The target was a NIPSNAP family protein from Micrococcales: MTSELRTYTATPGKMDALMARFRDHTINLFIEHNMKSLGYWTPVGSPEVLIYLLEHDGDPKANWAAFGTDQRWIDTKAASETEGSLTAKIEAVLLEATDLYPLAEAK

The starting antibody Fv, numbered sequentially along each chain, was: VH: QVQLQESGPGLVKPSETLSLTCAVSGYSISSLFGWGWIRQPPGKGLEWIGSIIYDWDTNYNPSLKSRVTISVDTSKNQFSLKLSSVTAADTAVYYCAGITELYYYFDNWGQGTLVTVSS VL: QSVLTQPPSVSAAPGQKVTISCSGSSSNIGFFDVSWYQQLPGTAPKLLIYDSNKRASGIPDRFSGSKSGTSATLGITGLQTGDEADYYCGTGALGEFIVFGGGTKLEIK

Modelled complex:
Amino acid sequence: MTSELRTYTATPGKMDALMARFRDHTINLFIEHNMKSLGYWTPVGSPEVLIYLLEHDGDPKANWAAFGTDQRWIDTKAASETEGSLTAKIEAVLLEATDLYPLAEAK
Amino acid sequence: QVQLQESGPGLVKPSETLSLTCAVSGYSISSLFGWGWIRQPPGKGLEWIGSIIYDWDTNYNPSLKSRVTISVDTSKNQFSLKLSSVTAADTAVYYCAGITELYYYFDNWGQGTLVTVSS
Amino acid sequence: QSVLTQPPSVSAAPGQKVTISCSGSSSNIGFFDVSWYQQLPGTAPKLLIYDSNKRASGIPDRFSGSKSGTSATLGITGLQTGDEADYYCGTGALGEFIVFGGGTKLEIK
């Protein structure tokens, strides 16, 4: 299992639309492509930045390829971005677990 | 370490498709954050063509978007450029380039290959 | 091309200092960090500076970068004849994603 920390900077004025796309479409599509959401946050004082943590089941790059080529995602991205991209920046770090404090176990 | 090498025809006829391949050696193509194509007309400046990163987020220069496709073939450790409906204005040195951390700059460049569009 | 504006050329003597400007807008340099590339005659570009002020691996500390507002600057001190090259700024851009400046030819006299 590999975790991934992702940081999105929304295009100015597009944060509400970005969050709505995550809420209504992106999070569910992640689940279908072996990407479990562990949490979603904004940095204190930075309301136009979205930080989230994913847990990948299997190879992260294969999971992203399956997500990125899913026609439902392609259509959703196109429909939501008719007036330009919702994201100005995307930063990502793939993470290997340590034994210091394991992630919370399933309920 | 990472070595990139462009290949493809040096001469392309007007209205046809320019097709280039970048072979990556020294690392698996999957170990890089992303890849891009940049061109430089003779005696002129750099022009970004397009980029793809490991999450398949793909972006193209708006002036070229209708004619350009970038693709990745992980089994061959290669990525490619297709530019359709070429004219003499597409004559340039074409560079492939790699991204190791963030996708707003290129830290590994191929040697470049000149593509001439002429009858 | 974007509206990243660089002087077409600058010149200086060996051992001197030069600065190269890159002027943009709030939608590019004002929003994203800047990179700088050196292109020696007949060669591919090479990354000098990323994140506006960080040197790429192997780049000597006489190369420096800075950014203020919608402008960026590449500084080169202790000029050597081997620094004669074209220099390009690049940055992210809202709507265009990645843009380059027009390039600056550095002449060492």

Every structure and outcome here was computed, and none was measured.

## Mutant 1: heavy F33L

Modeling suggested that heavy F33L greatly loosened binding versus the starting design, the initial reference. Heavy Phe33 in CDR-H1 had only grazed target Ala92, yet with leucine the antibody could not be placed reliably. So small a contact did not explain the loss.

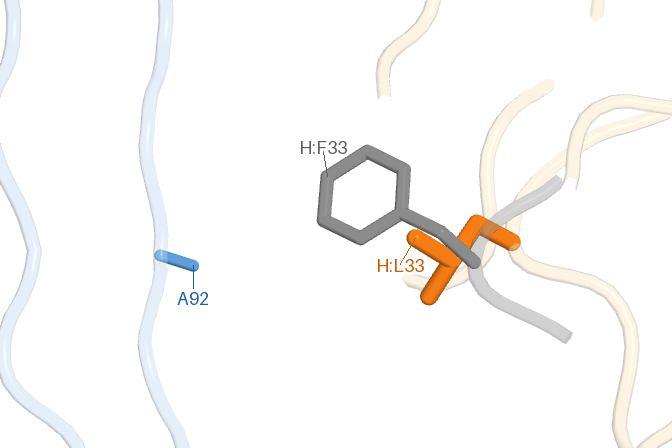
Heavy F33L near target Ala92, with the old side chain gray, the new one orange and the target blue. Dashes in these pictures mark polar contacts in a single prediction; the text counts only contacts that most of the models share.

## Mutant 2: light F31V

Light F31V appeared detrimental to predicted binding. Light Phe31 in CDR-L1 had rested against target Thr9, Pro12 and Ala88, whereas valine only brushed target Lys89. Heavy Ser31 gained a backbone hydrogen bond to target Lys61, but valine was probably too short to cover the ring's patch.

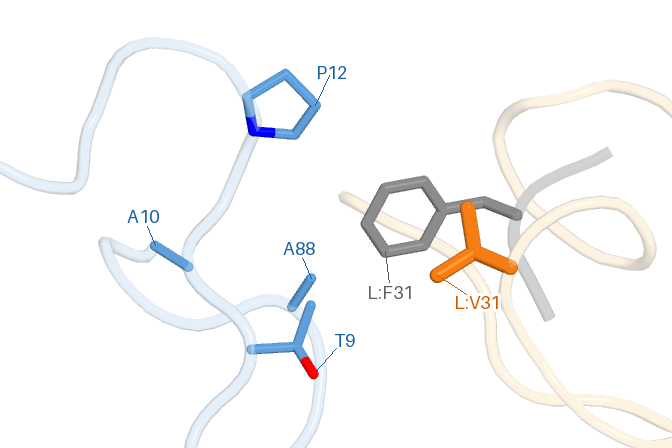
Light F31V with target Thr9, Pro12 and Ala88.

## Mutant 3: light K54M

With light K54M, the antibody was expected to bind about as well as the reference. Neither lysine nor methionine at this CDR-L2 position touched the target consistently, and the substitution was not kept.

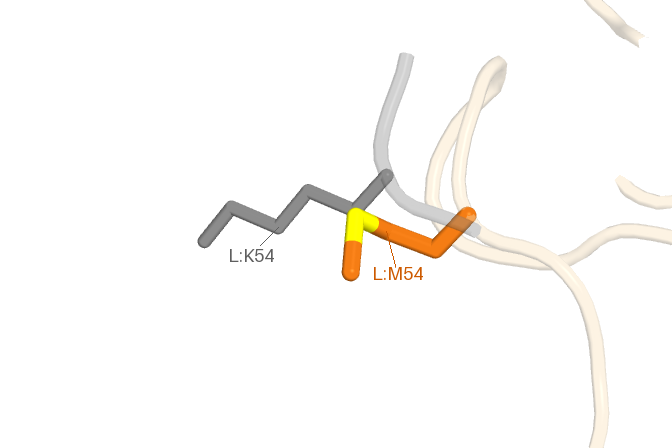
Light K54M, with no target residue close enough to draw.

## Mutant 4: heavy S30E + light F32R

Relative to the reference, heavy S30E + light F32R made the predicted interaction far weaker. Heavy Ser30 had made a backbone hydrogen bond to target Lys61, and light Phe32 had lain against target Ala88 and Lys89. No dependable complex emerged. Arginine may have been repelled by target Lys89, though neither substitution was tested alone.

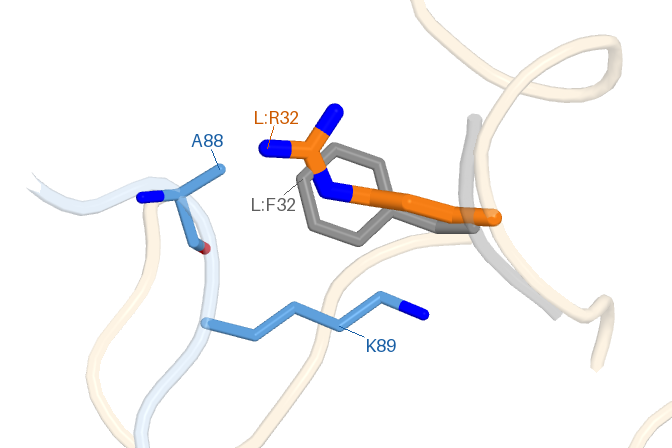
Light F32R laid onto the reference pose, beside target Ala88 and Lys89.

## Mutant 5: light F31H

The model suggested that light F31H loosened binding severely, leaving the antibody's placement uncertain. Histidine, smaller and more polar than phenylalanine, was perhaps a poor partner for the nonpolar surfaces of target Pro12 and Ala88.

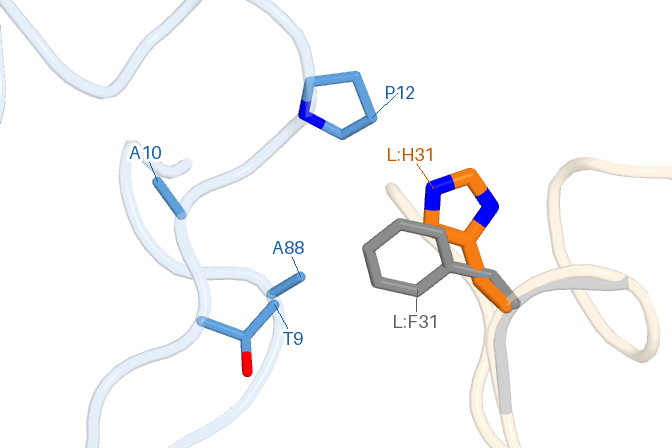
Light F31H laid onto the reference pose, near target Thr9, Pro12 and Ala88.

## Mutant 6: heavy Y54F + D57T + L102I

Heavy Y54F + D57T + L102I appeared highly detrimental to predicted binding. In CDR-H2, heavy Tyr54 had hydrogen-bonded to target Glu4 and nestled against target Lys61, Trp64 and Ala92, while heavy Asp57 had formed a salt bridge with target Lys77. Heavy Leu102 in CDR-H3 had contacted target Glu91. The mutant lacked both the hydroxyl and the charge and had no clear binding mode, so blame could not be assigned.

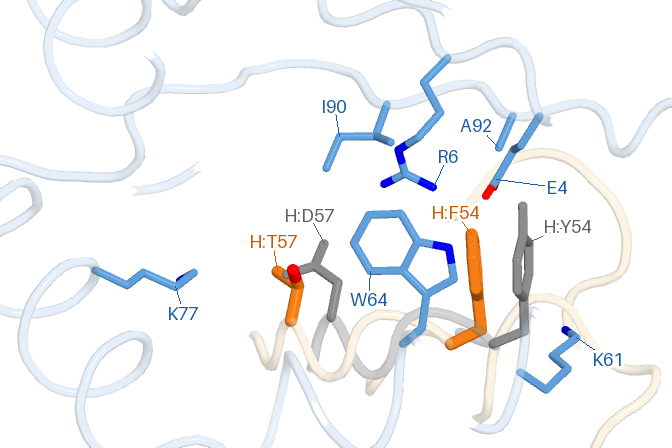
Heavy Y54F + D57T with target residues including Glu4, Trp64 and Lys77.

## Mutant 7: heavy W56F + Y104F

With heavy W56F + Y104F, the antibody was predicted to bind worse. Heavy Trp56 had covered target Trp64, Ala65 and Gly68 on a helix; phenylalanine traded target Trp64 for Thr69. Heavy Phe104 still met target Lys89 but lacked tyrosine's hydrogen bond to the target Ala88 backbone. Either change could have been responsible.

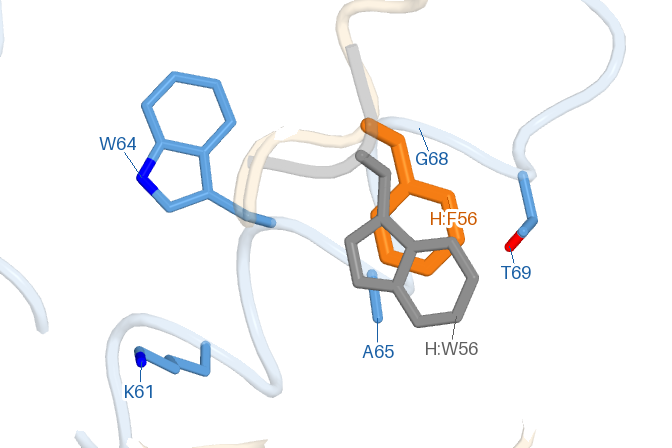
Heavy W56F with target Trp64, Ala65, Gly68 and Thr69.

## Mutant 8: heavy L32Y + Y103V + light L94V

Compared with the reference, heavy L32Y + Y103V + light L94V made the computed interaction much weaker. Heavy Leu32 had formed a backbone hydrogen bond to target Lys61, heavy Tyr103 had skimmed target Lys89 and Ile90, and light Leu94 had leaned on target Pro12. The new complex was too uncertain to show which change mattered.

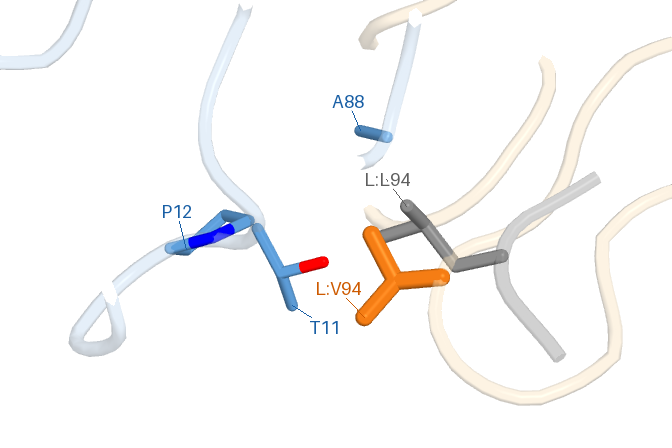
Light L94V with target Thr11, Pro12 and Ala88.

## Mutant 9: heavy Y54F + light F32M

Modeling indicated that heavy Y54F + light F32M loosened binding sharply, with no trustworthy placement. Heavy Phe54 could not hydrogen-bond to target Glu4, and flexible methionine replaced the flat ring against target Ala88 and Lys89. This second setback involving heavy Y54F suggested, without isolating it, that the hydroxyl mattered.

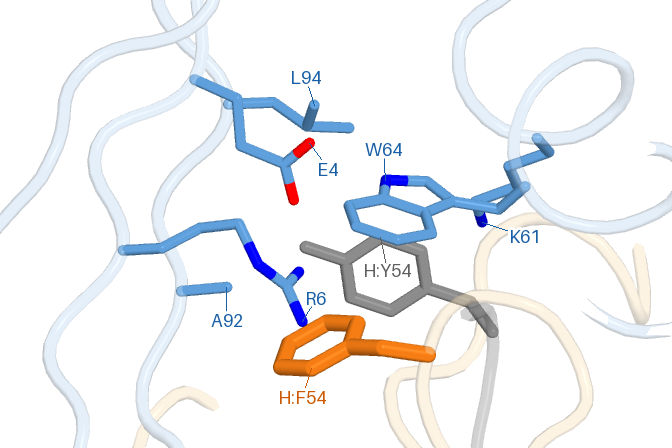
Heavy Y54F laid onto the reference pose, near target Glu4, Lys61, Trp64 and Ala92.

## Mutant 10: light F31L

Light F31L appeared very damaging to modeled binding, and no convincing complex formed. Leucine was nonpolar too, so the patch at target Thr9, Pro12 and Ala88 probably needed phenylalanine's size and flat shape as well.

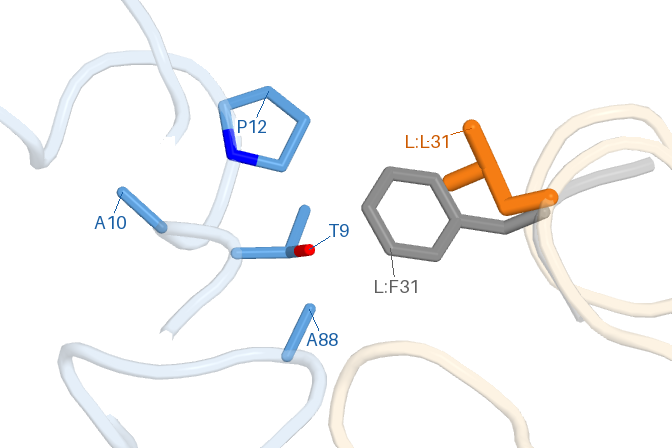
Light F31L with target Thr9, Pro12 and Ala88.

## Mutant 11: heavy W56V + Y103G + light E96Q

Given heavy W56V + Y103G + light E96Q, the antibody was expected to bind far worse. Its position could not be resolved. Light Glu96 had made no lasting contact, so removing heavy Trp56 from the target helix, or heavy Tyr103 from beside target Lys89 and Ile90, seemed the likelier cause.

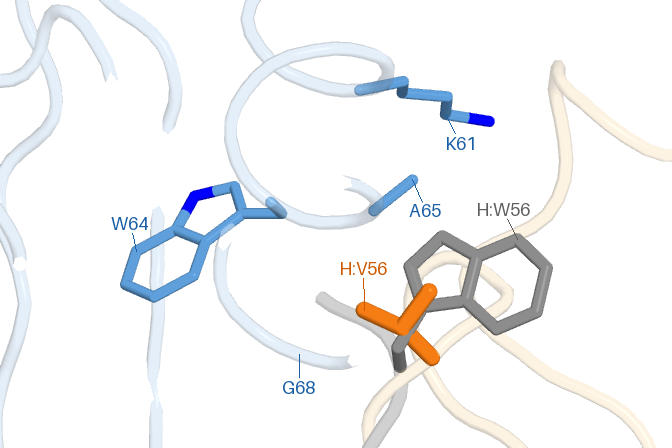
Heavy W56V with target Trp64, Ala65 and Gly68.

## Mutant 12: heavy D55G + D57S + L102I

Against the reference, heavy D55G + D57S + L102I made the predicted interaction far weaker. Heavy Asp55 had pressed against target Arg6 and Trp64, forming a salt bridge with the arginine. The mutant lost that charge and the one facing target Lys77, and found no reliable pose. Glycine may also have made CDR-H2 too flexible.

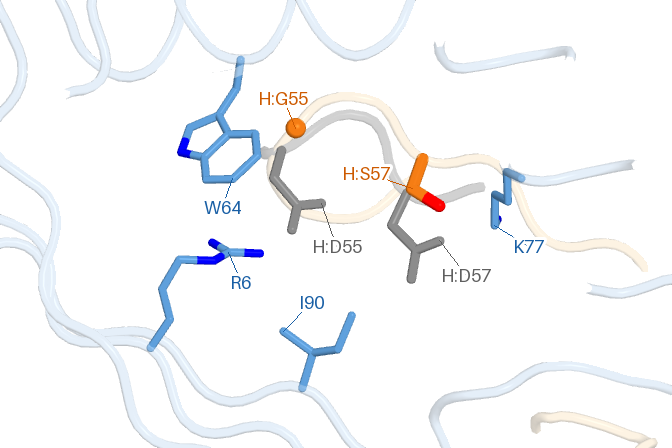
Heavy D55G + D57S laid onto the reference pose, near target Arg6, Trp64 and Lys77.

## Mutant 13: heavy Y103F + light F31Y

The modeled complex suggested that heavy Y103F + light F31Y loosened binding. Heavy Phe103 lost tyrosine's faint contact with target Lys89 and Ile90, while light Tyr31 kept target Pro12 and Ala88 but not Thr9. One hydroxyl was removed and another added, and their effects could not be separated.

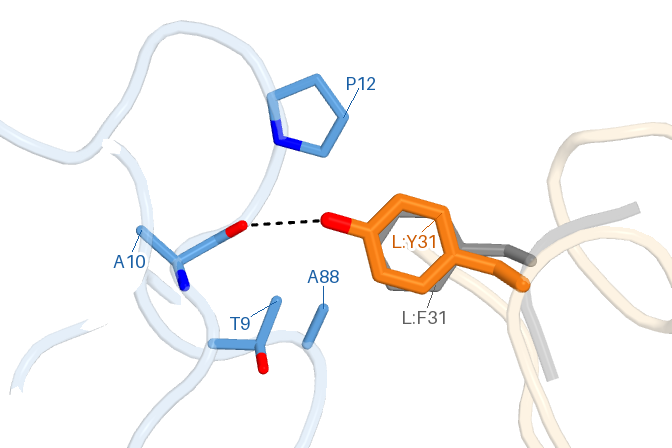
Light F31Y with target Thr9, Pro12 and Ala88.

## Mutant 14: heavy I29D + light F32Y

Heavy I29D + light F32Y appeared beneficial to predicted binding, and this mutant became the reference. Light Tyr32 preserved the packing against target Ala88 and Lys89 and added a hydrogen bond to the Ala88 backbone, although light Phe31 slipped off target Thr9. Heavy position 29 made no steady contact before or after. The new bond was therefore a plausible, though unproven, explanation.

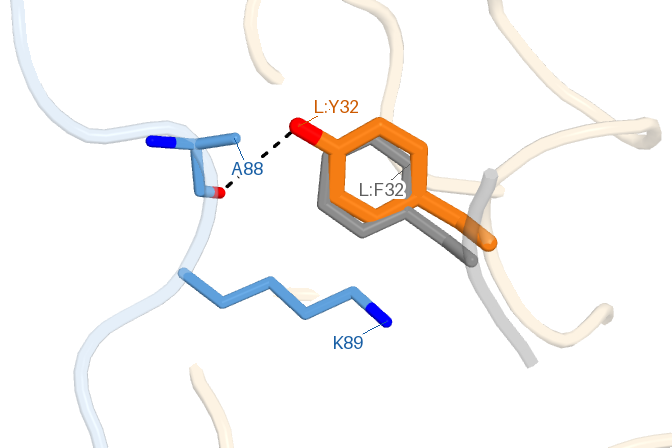
Light F32Y with target Ala88 and Lys89.

## Mutant 15: heavy Y54G + light F31I + Y32V

With heavy Y54G + light F31I + Y32V, the antibody was predicted to bind much worse than the new reference. No credible arrangement remained. The substitutions stripped aromatic rings from both chains, along with the hydroxyls that had bonded to target Glu4 and Ala88, probably leaving too little complementary surface.

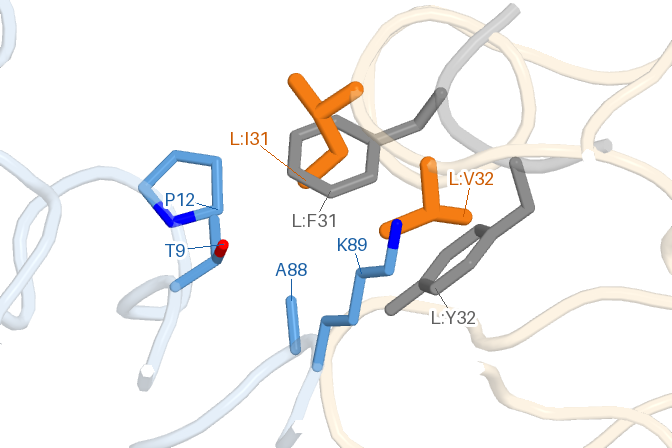
Light F31I + Y32V with target Thr9, Pro12, Ala88 and Lys89.

## Mutant 16: heavy F33L + D57N + light F97R

Relative to the reference, heavy F33L + D57N + light F97R made the computed interaction stronger, and all three were carried forward. Neither heavy Leu33 nor light Arg97 steadily touched the target. Heavy Asn57 gave up the salt bridge to target Lys77 and merely grazed target Ile90.

Elsewhere, heavy Tyr54 exchanged target Ala92 for Lys61, heavy Tyr104 gained a hydrogen bond to the target Ile90 backbone, and light Phe31 recovered target Thr9. Heavy Thr58 lost its backbone hydrogen bond to target Lys77. The benefit may thus have been indirect. Heavy F33L had been very unfavorable alone, so its effect apparently depended on the surrounding sequence.

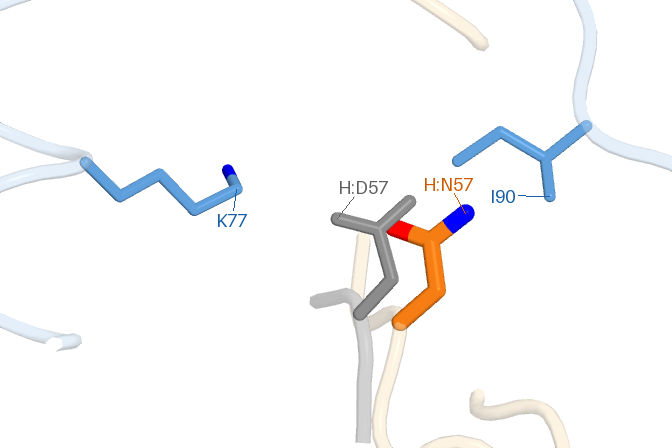
Heavy D57N with target Lys77 and Ile90.

## Mutant 17: heavy I53H

The modeled complex suggested that heavy I53H tightened binding, and it was kept. Neither side chain made lasting target contact, but heavy Tyr104 regained the hydrogen bond to the target Ala88 backbone seen in the starting design. Histidine may have adjusted the neighboring loops, though the contacts did not show how.

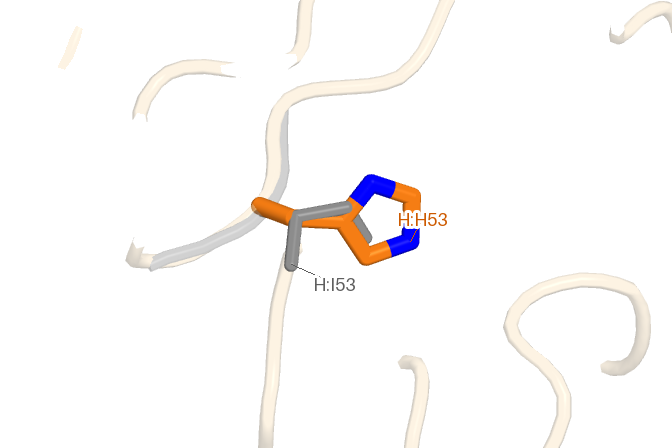
Heavy I53H, with no target residue close enough to draw.

## What the predictions favored

Mutant 17 was the best design, predicted to bind far better than the start. It carried heavy I29D + F33L + I53H + D57N and light F32Y + F97R: VH: QVQLQESGPGLVKPSETLSLTCAVSGYSDSSLLGWGWIRQPPGKGLEWIGSIHYDWNTNYNPSLKSRVTISVDTSKNQFSLKLSSVTAADTAVYYCAGITELYYYFDNWGQGTLVTVSS VL: QSVLTQPPSVSAAPGQKVTISCSGSSSNIGFYDVSWYQQLPGTAPKLLIYDSNKRASGIPDRFSGSKSGTSATLGITGLQTGDEADYYCGTGALGERIVFGGGTKLEIK

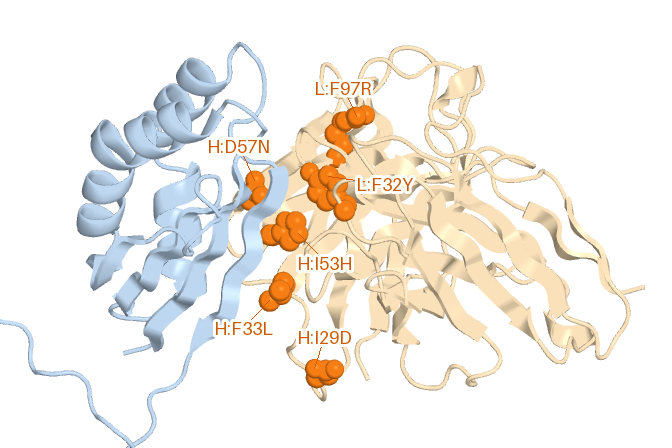
The final complex, with the target pale blue, the binder pale orange and the substituted side chains as orange spheres.

In CDR-H2, the predictions favored a hydroxyl-bearing ring at heavy Tyr54 for target Glu4 and Trp64, an acid at heavy Asp55 for target Arg6, and a broad aromatic at heavy Trp56 over target Ala65, Gly68 and Thr69. These preferences rested on contacts and combined substitutions.

Along target residues 88 to 91, they favored tyrosines: heavy Tyr103 against target Ile90 and Glu91, and heavy Tyr104 and light Tyr32 against target Lys89, each bonding to the target Ala88 backbone. Target Pro12 was covered by light Leu94 and light Phe31, the best-tested preference, since valine, histidine and leucine each fared worse at position 31. In the final model, light Glu96 also hydrogen-bonded to target Ser85 and Thr87.

The predictions argued against shrinking these aromatics, removing their hydroxyls or losing the acid facing target Arg6. The salt bridge to target Lys77 was dispensable in at least one combination, and positions without direct contact, such as heavy 53, offered room for improvement.